Mutating a minibinder against a TfoX N-terminal domain-containing protein

The target was a TfoX N-terminal domain-containing protein, with this sequence: MAYDEDLADRIRELIAGEPDVTEKKMFGGLAFLVGGNMSVAASGQGGLMVRVEPEDTDALVSKPHAQPFEMRGRAMQGWLRVEAEGVRTKRQLEPWVGRGVAYARSLPPKR

The starting minibinder, and first parent, was: SKETRKRQNKIADKLAELMMAGKLEEAAEHLKKNIEELAKSKEFFKKLKNDVALFIDMMDGPQEEVGKAVLEILKEYEKNQ

All structures and outcomes below are computed predictions, plausible but not verified by experiment.

In round 1, the binder mutations Asn50→Asp + Glu64→Ala left predicted binding about the same, and the parent was kept. Asn50 had rested against target Phe27, and Glu64 had formed a salt bridge with target Lys110. Neither replacement held a steady contact. The binder also docked differently, so the tie does not show that the old contacts were dispensable.

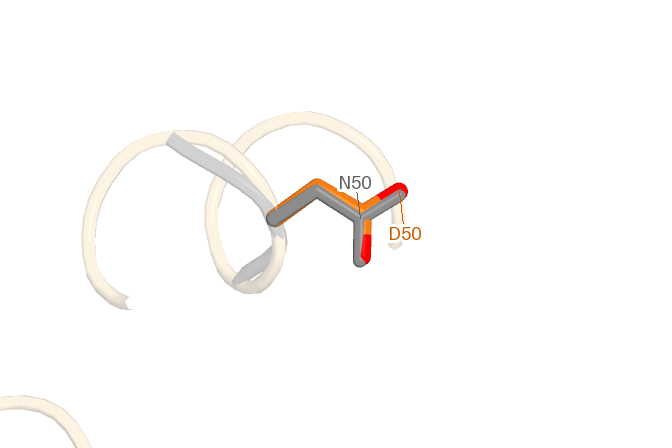
Asn50→Asp, with the old binder laid onto the new pose, the old side chain gray and the new orange; target residues, blue elsewhere, are too distant to appear. Dashes in these pictures mark polar contacts in a single prediction; the text counts only contacts that most of the models share.

Round 2 tried Asp13→Ala + Asp60→Glu, which was expected neither to help nor to hurt and was not kept. Binder Asp13 had paired with target Arg72, and Asp60 with target Arg51 and Lys110. In an altered pose, Ala13 lay against target Gln45, while Glu60 found no lasting partner. Preserving a charge need not preserve its salt bridges.

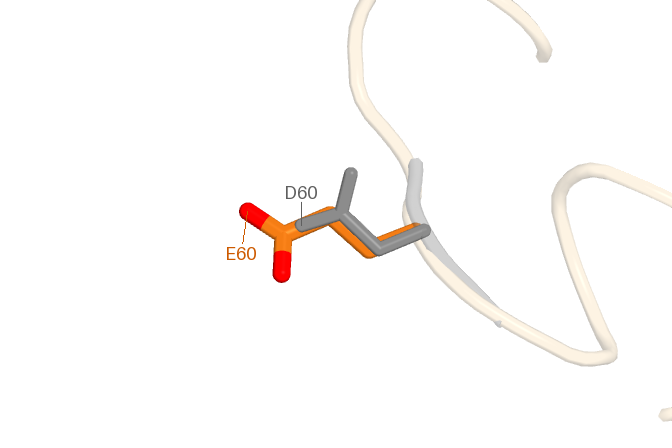
Asp60→Glu, with the old binder laid onto the new pose and no target residue near enough to draw.

Met58→Phe + Glu64→His, in round 3, gave a poorer predicted binder. In the parent, Met58 nestled among target Phe69, Met76 and Trp79, and Glu64 paired with target Lys110. The variant could not be placed reliably, so its contacts are unknown. A rigid ring at 58 or the lost charge at 64 could have been responsible.

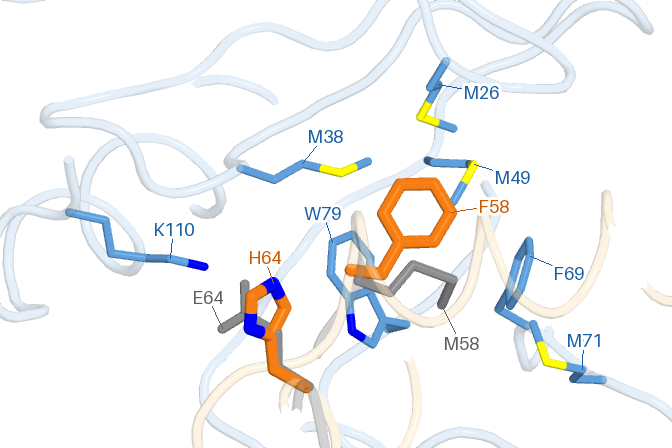
Met58→Phe + Glu64→His laid onto the parent's pose, with target residues including Phe69, Trp79 and Lys110.

Round 4 combined Asp60→Leu + Glu64→Gly and was expected to hurt. It removed the binder's acidic partners for target Arg51 and Lys110, and put glycine, which tends to loosen helices, into helix 4. No dependable pose emerged, leaving both explanations tentative.

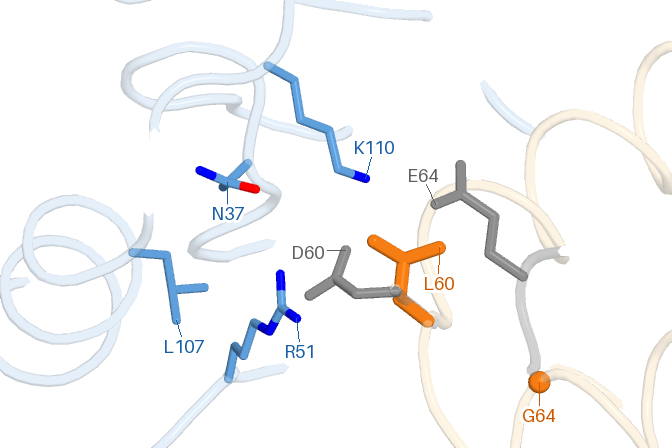
Asp60→Leu + Glu64→Gly, with target Asn37, Arg51, Leu107 and Lys110.

With Phe55→Tyr + Asp57→Leu, round 5 produced a far better predicted binder, which became the parent. Both positions lie in helix 3. Phe55 had touched target Met71 and Met76, whereas Tyr55 kept only Met71. Asp57 had formed a salt bridge with target Lys24, and Leu57 leaned against that same lysine. Elsewhere, binder Leu54 gained target Met38 and Met49, and binder Met20 reached target Arg74. Lysine has a long hydrocarbon stem, and covering it with leucine may have seated the helix better than an exposed salt bridge did, although this round did not separate the mutations.

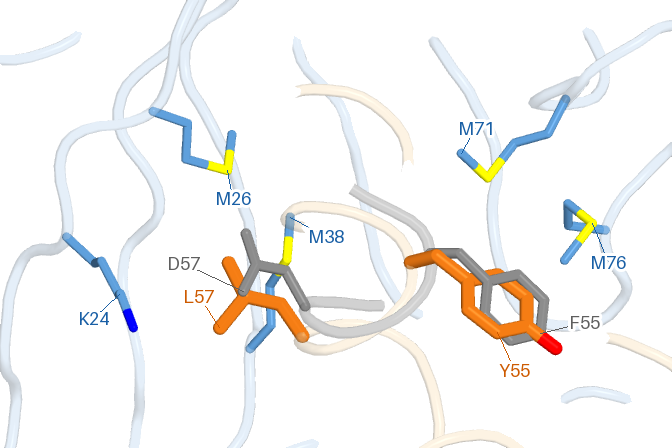
Phe55→Tyr + Asp57→Leu, with target Lys24, Met26, Met38, Met71 and Met76.

Round 6 introduced Lys46→Gly + Asp51→Lys, and the result was a poorer predicted binder than the new parent. Within helix 3, Gly46 lost the contact that Lys46 had made with target Phe27. Asp51 had only grazed target Met71, but Lys51 brought a positive charge near target Arg72. Repulsion, lost packing and a less stable helix could each have contributed.

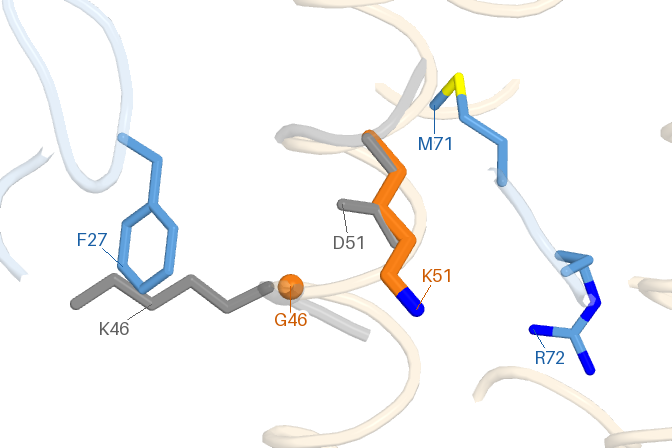
Lys46→Gly + Asp51→Lys, with target Phe27, Met71 and Arg72.

The round 7 pair, Asp13→Leu + Asp51→Glu, was expected to hurt. On helix 1, the salt bridge from Asp13 to target Arg72 gave way to a glancing touch from leucine. The longer Glu51 formed its own bridge to that arginine from helix 3, but this apparently did not make up for the loss.

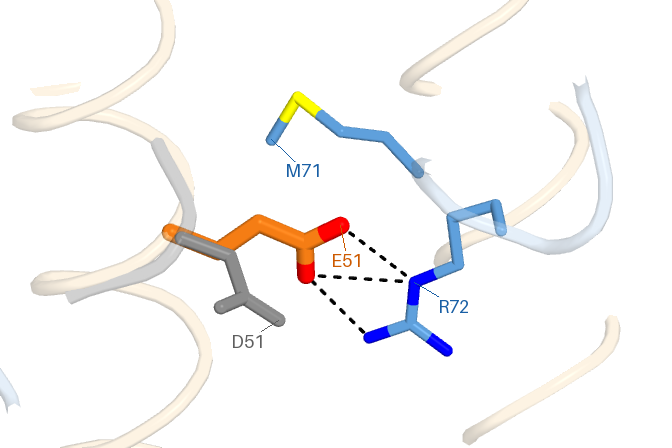
Asp51→Glu, with target Met71 and Arg72.

In round 8, binder Leu24→Lys + Lys46→Gln made no appreciable difference to predicted binding, so the parent stayed. Position 24, in helix 2, had no stable target contact with either side chain. Gln46 let go of target Phe27, which suggests that this contact from position 46 mattered little.

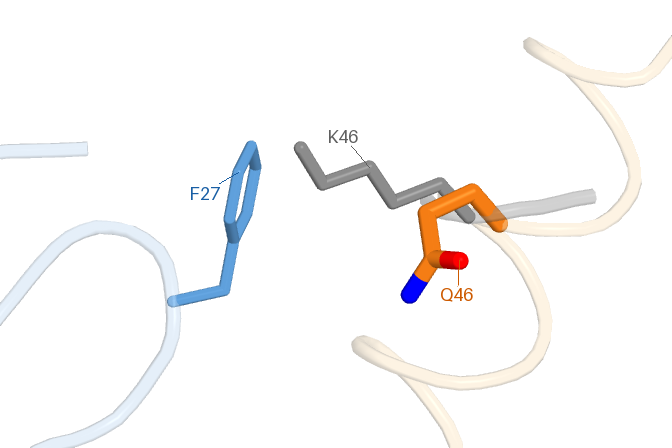
Lys46→Gln, with target Phe27.

Ala12→Ile + Asn50→Glu made the round 9 variant a far poorer predicted binder. Position 12 still met target Arg72, and position 50 still met target Phe27. However, binder Asp13 lost its salt bridge to Arg72, and binder Met20 lost target Arg74. One reading is that the bulky, branched isoleucine pushed helix 1 away from this target loop, though Glu50 may share the blame.

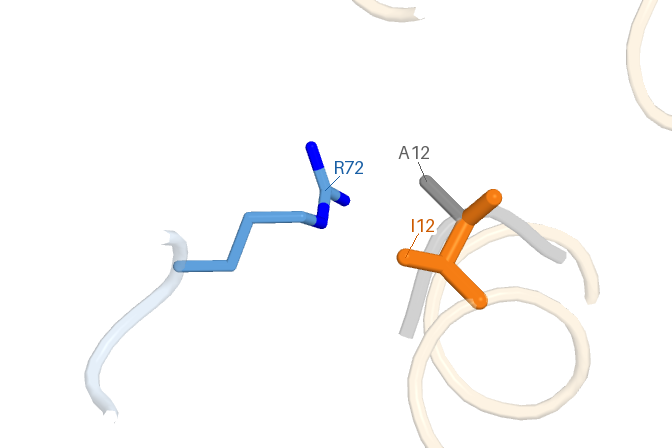
Ala12→Ile, with target Arg72.

Round 10 tested Asp51→Glu + Met58→Ile, a combination expected to hurt. Glu51 again paired with target Arg72. The parent's Met58 had reached target Met49, Phe69, Met71, Met76 and Trp79, but Ile58 retained only Trp79. Binder Leu54 also traded target Met38 for Met71. Isoleucine is hydrophobic too, but it is shorter and branches near the backbone, so it probably filled this pocket less well.

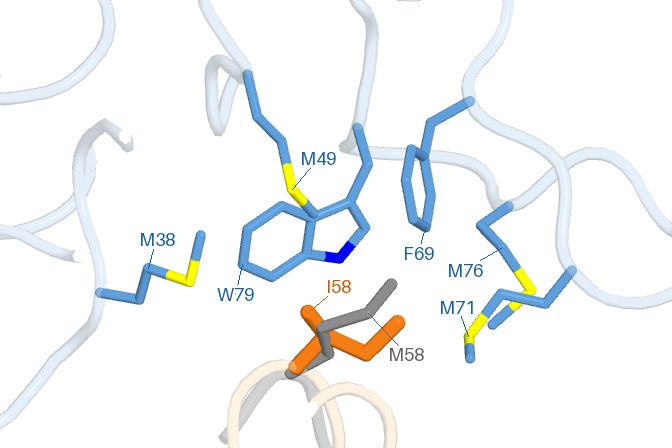
Met58→Ile, with target Met38, Met49, Phe69, Met71, Met76 and Trp79.

Asp13→Gln + Leu57→Asp followed in round 11 and yielded a far poorer predicted binder. The pose changed: position 13 left target Arg72 to hydrogen-bond with target Gln45, and position 57 left target Lys24 and merely brushed target Lys110. This fits a useful role for Leu57, but the simultaneous loss of the Asp13 salt bridge prevents a clean assignment.

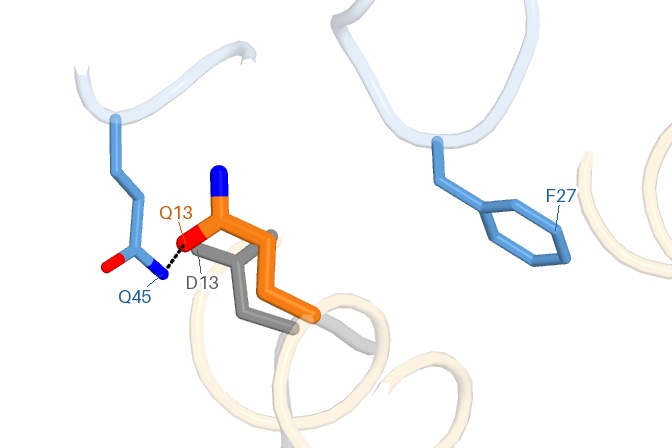
Asp13→Gln, with the old binder laid onto the new pose, beside target Phe27 and Gln45.

In round 12, Asn9→Phe + Lys46→Arg was expected to hurt a great deal. Asn9, in helix 1, had hydrogen-bonded to target Arg72, which Phe9 hardly reached. Arg46 likewise kept only a faint contact with target Phe27. Since round 8 had tolerated losing that contact, the missing hydrogen bond or the added bulk at 9 seems the likelier cause.

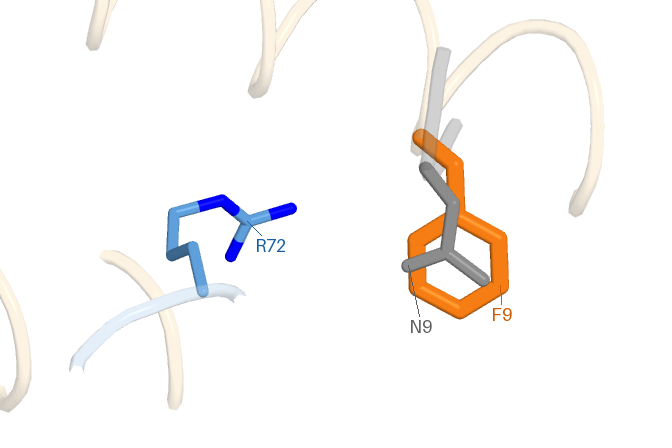
Asn9→Phe, with target Arg72.

Round 13 brought Ala16→Leu + Asp51→Glu, a better predicted binder that became the parent. Ala16, in helix 1, had scarcely reached target Arg72 and Arg74, whereas Leu16 lay against both and against target Met71. Glu51 ran alongside Arg72 and formed a salt bridge with it. Nearby, binder Leu54 exchanged target Met38 for Met71, binder Tyr55 gained target Met76, and binder Met58 lost target Met71. Leucine plausibly filled space that alanine had left empty. Glu51 had also appeared in two poorer variants, always with another mutation, so its own worth remained uncertain.

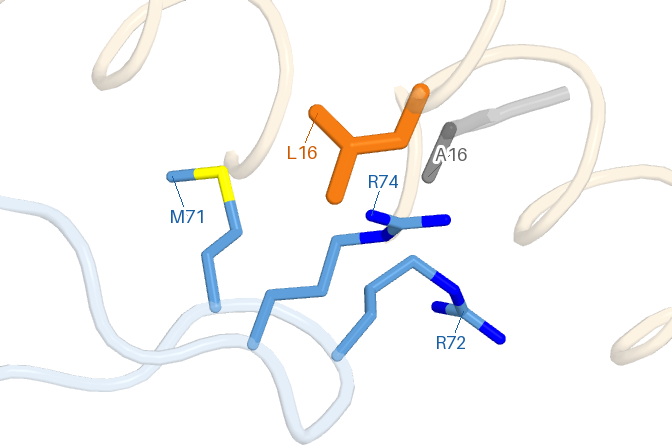
Ala16→Leu, with target Met71, Arg72 and Arg74.

Phe44→Glu + Met58→Trp, in round 14, was expected to hurt severely. Phe44, in helix 3, had lightly touched target Arg72, and Glu44 made no persistent contact. Trp58 kept target Met49, Phe69 and Trp79 and gained Met38, but both it and binder Tyr55 lost target Met76. The large ring may have fitted awkwardly, or losing Phe44 may have disturbed the binder's own fold. The contacts alone do not explain so large a drop.

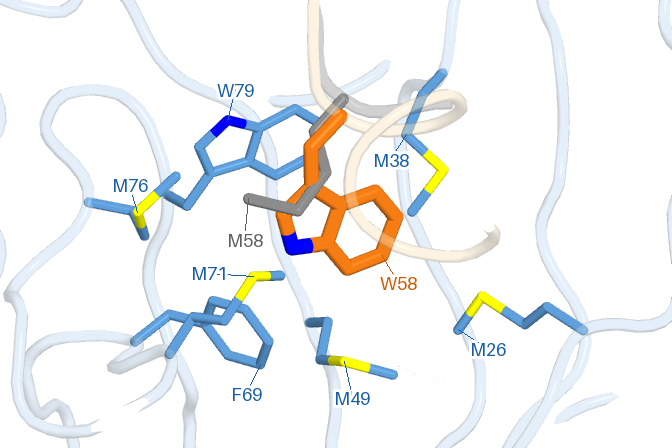
Met58→Trp, with target residues including Met38, Met49, Phe69, Met76 and Trp79.

Round 15 made Met19→Arg + Tyr55→Phe, which was expected to help and was carried forward. Met19, in helix 1, had no consistent target contact, while Arg19 just reached target Met71. The restored Phe55 kept target Met71 but not Met76. Binder Glu51 gained target Met71, and binder Leu54 regained target Met38, so helix 3 may have settled more snugly. The result also suggests that Leu57, more than Tyr55, lay behind the gain in round 5.

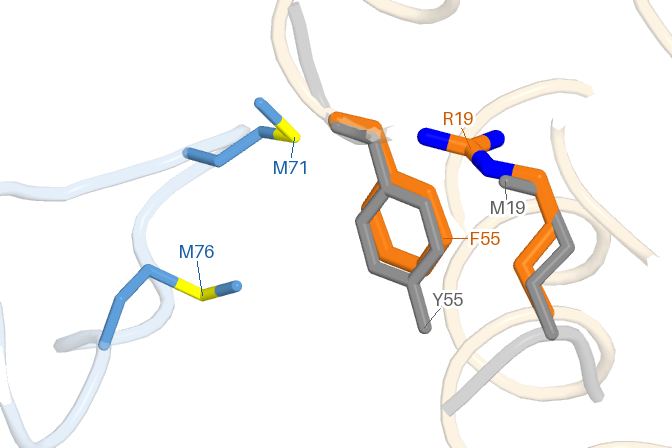
Met19→Arg + Tyr55→Phe, with target Met71 and Met76.

In round 16, Lys47→His + Leu57→Pro gave a far poorer predicted binder. Position 47 had no steady partner before or after. Pro57 contacted target Met38 instead of Lys24, and binder Leu16, Leu54 and Met58 lost target Arg74, Met38 and Met76, respectively. Proline cannot donate the backbone hydrogen bond a helix needs, so distortion of helix 3 may explain these scattered losses.

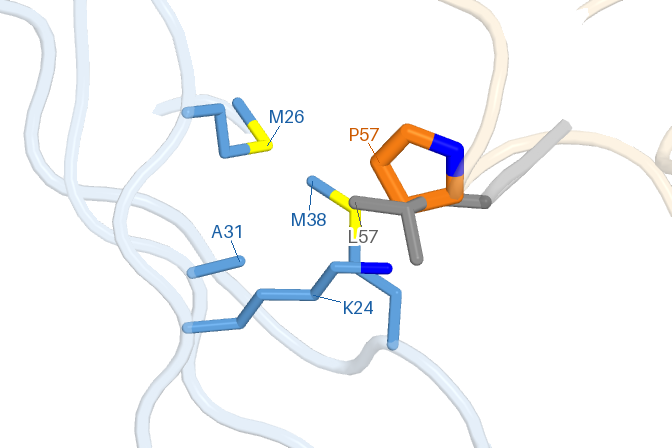
Leu57→Pro, with target Lys24, Met26, Ala31 and Met38.

The best design overall came from round 15 and was a far better predicted binder than the start. It carried Ala16→Leu + Met19→Arg + Asp51→Glu + Asp57→Leu, with position 55 back at phenylalanine, and its interface was modelled with confidence.

Its sequence was: SKETRKRQNKIADKLLELRMAGKLEEAAEHLKKNIEELAKSKEFFKKLKNEVALFILMMDGPQEEVGKAVLEILKEYEKNQ

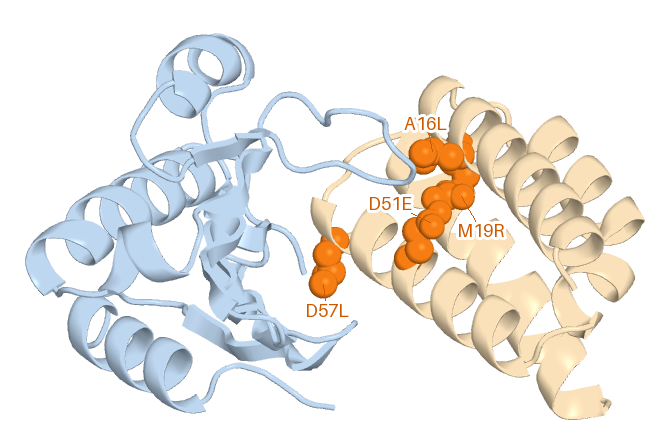
The final complex, with the target pale blue, the binder pale orange and side chains that differ from the start as orange spheres.

The predictions favored a hydrophobic face on binder helix 3, set against the target's methionine-rich, aromatic surface. Binder Leu54 contacted target Met26, Met38, Met49, Phe69 and Met71, though it was never varied. Flexible methionine was preferred at 58, beside target Phe69 and Trp79, as was leucine at 57, against target Lys24. An aromatic residue at 55 covered target Met71.

They also favored surrounding target Arg72 with a hydrogen-bonding Asn9, a small Ala12, acidic Asp13 and Glu51, and a space-filling Leu16 on the binder, with binder Met20 against target Arg74 and Met76. Binder Asp60 and Glu64 supplied negative charge for the patch formed by target Arg51 and Lys110.

Because mutations came in pairs, the warnings are inferences. The predictions argued against bulk at binder positions 9 and 12, a branched or aromatic residue at 58, positive charge at 51, aspartate or proline at 57, and removing the acids at 60 and 64 together.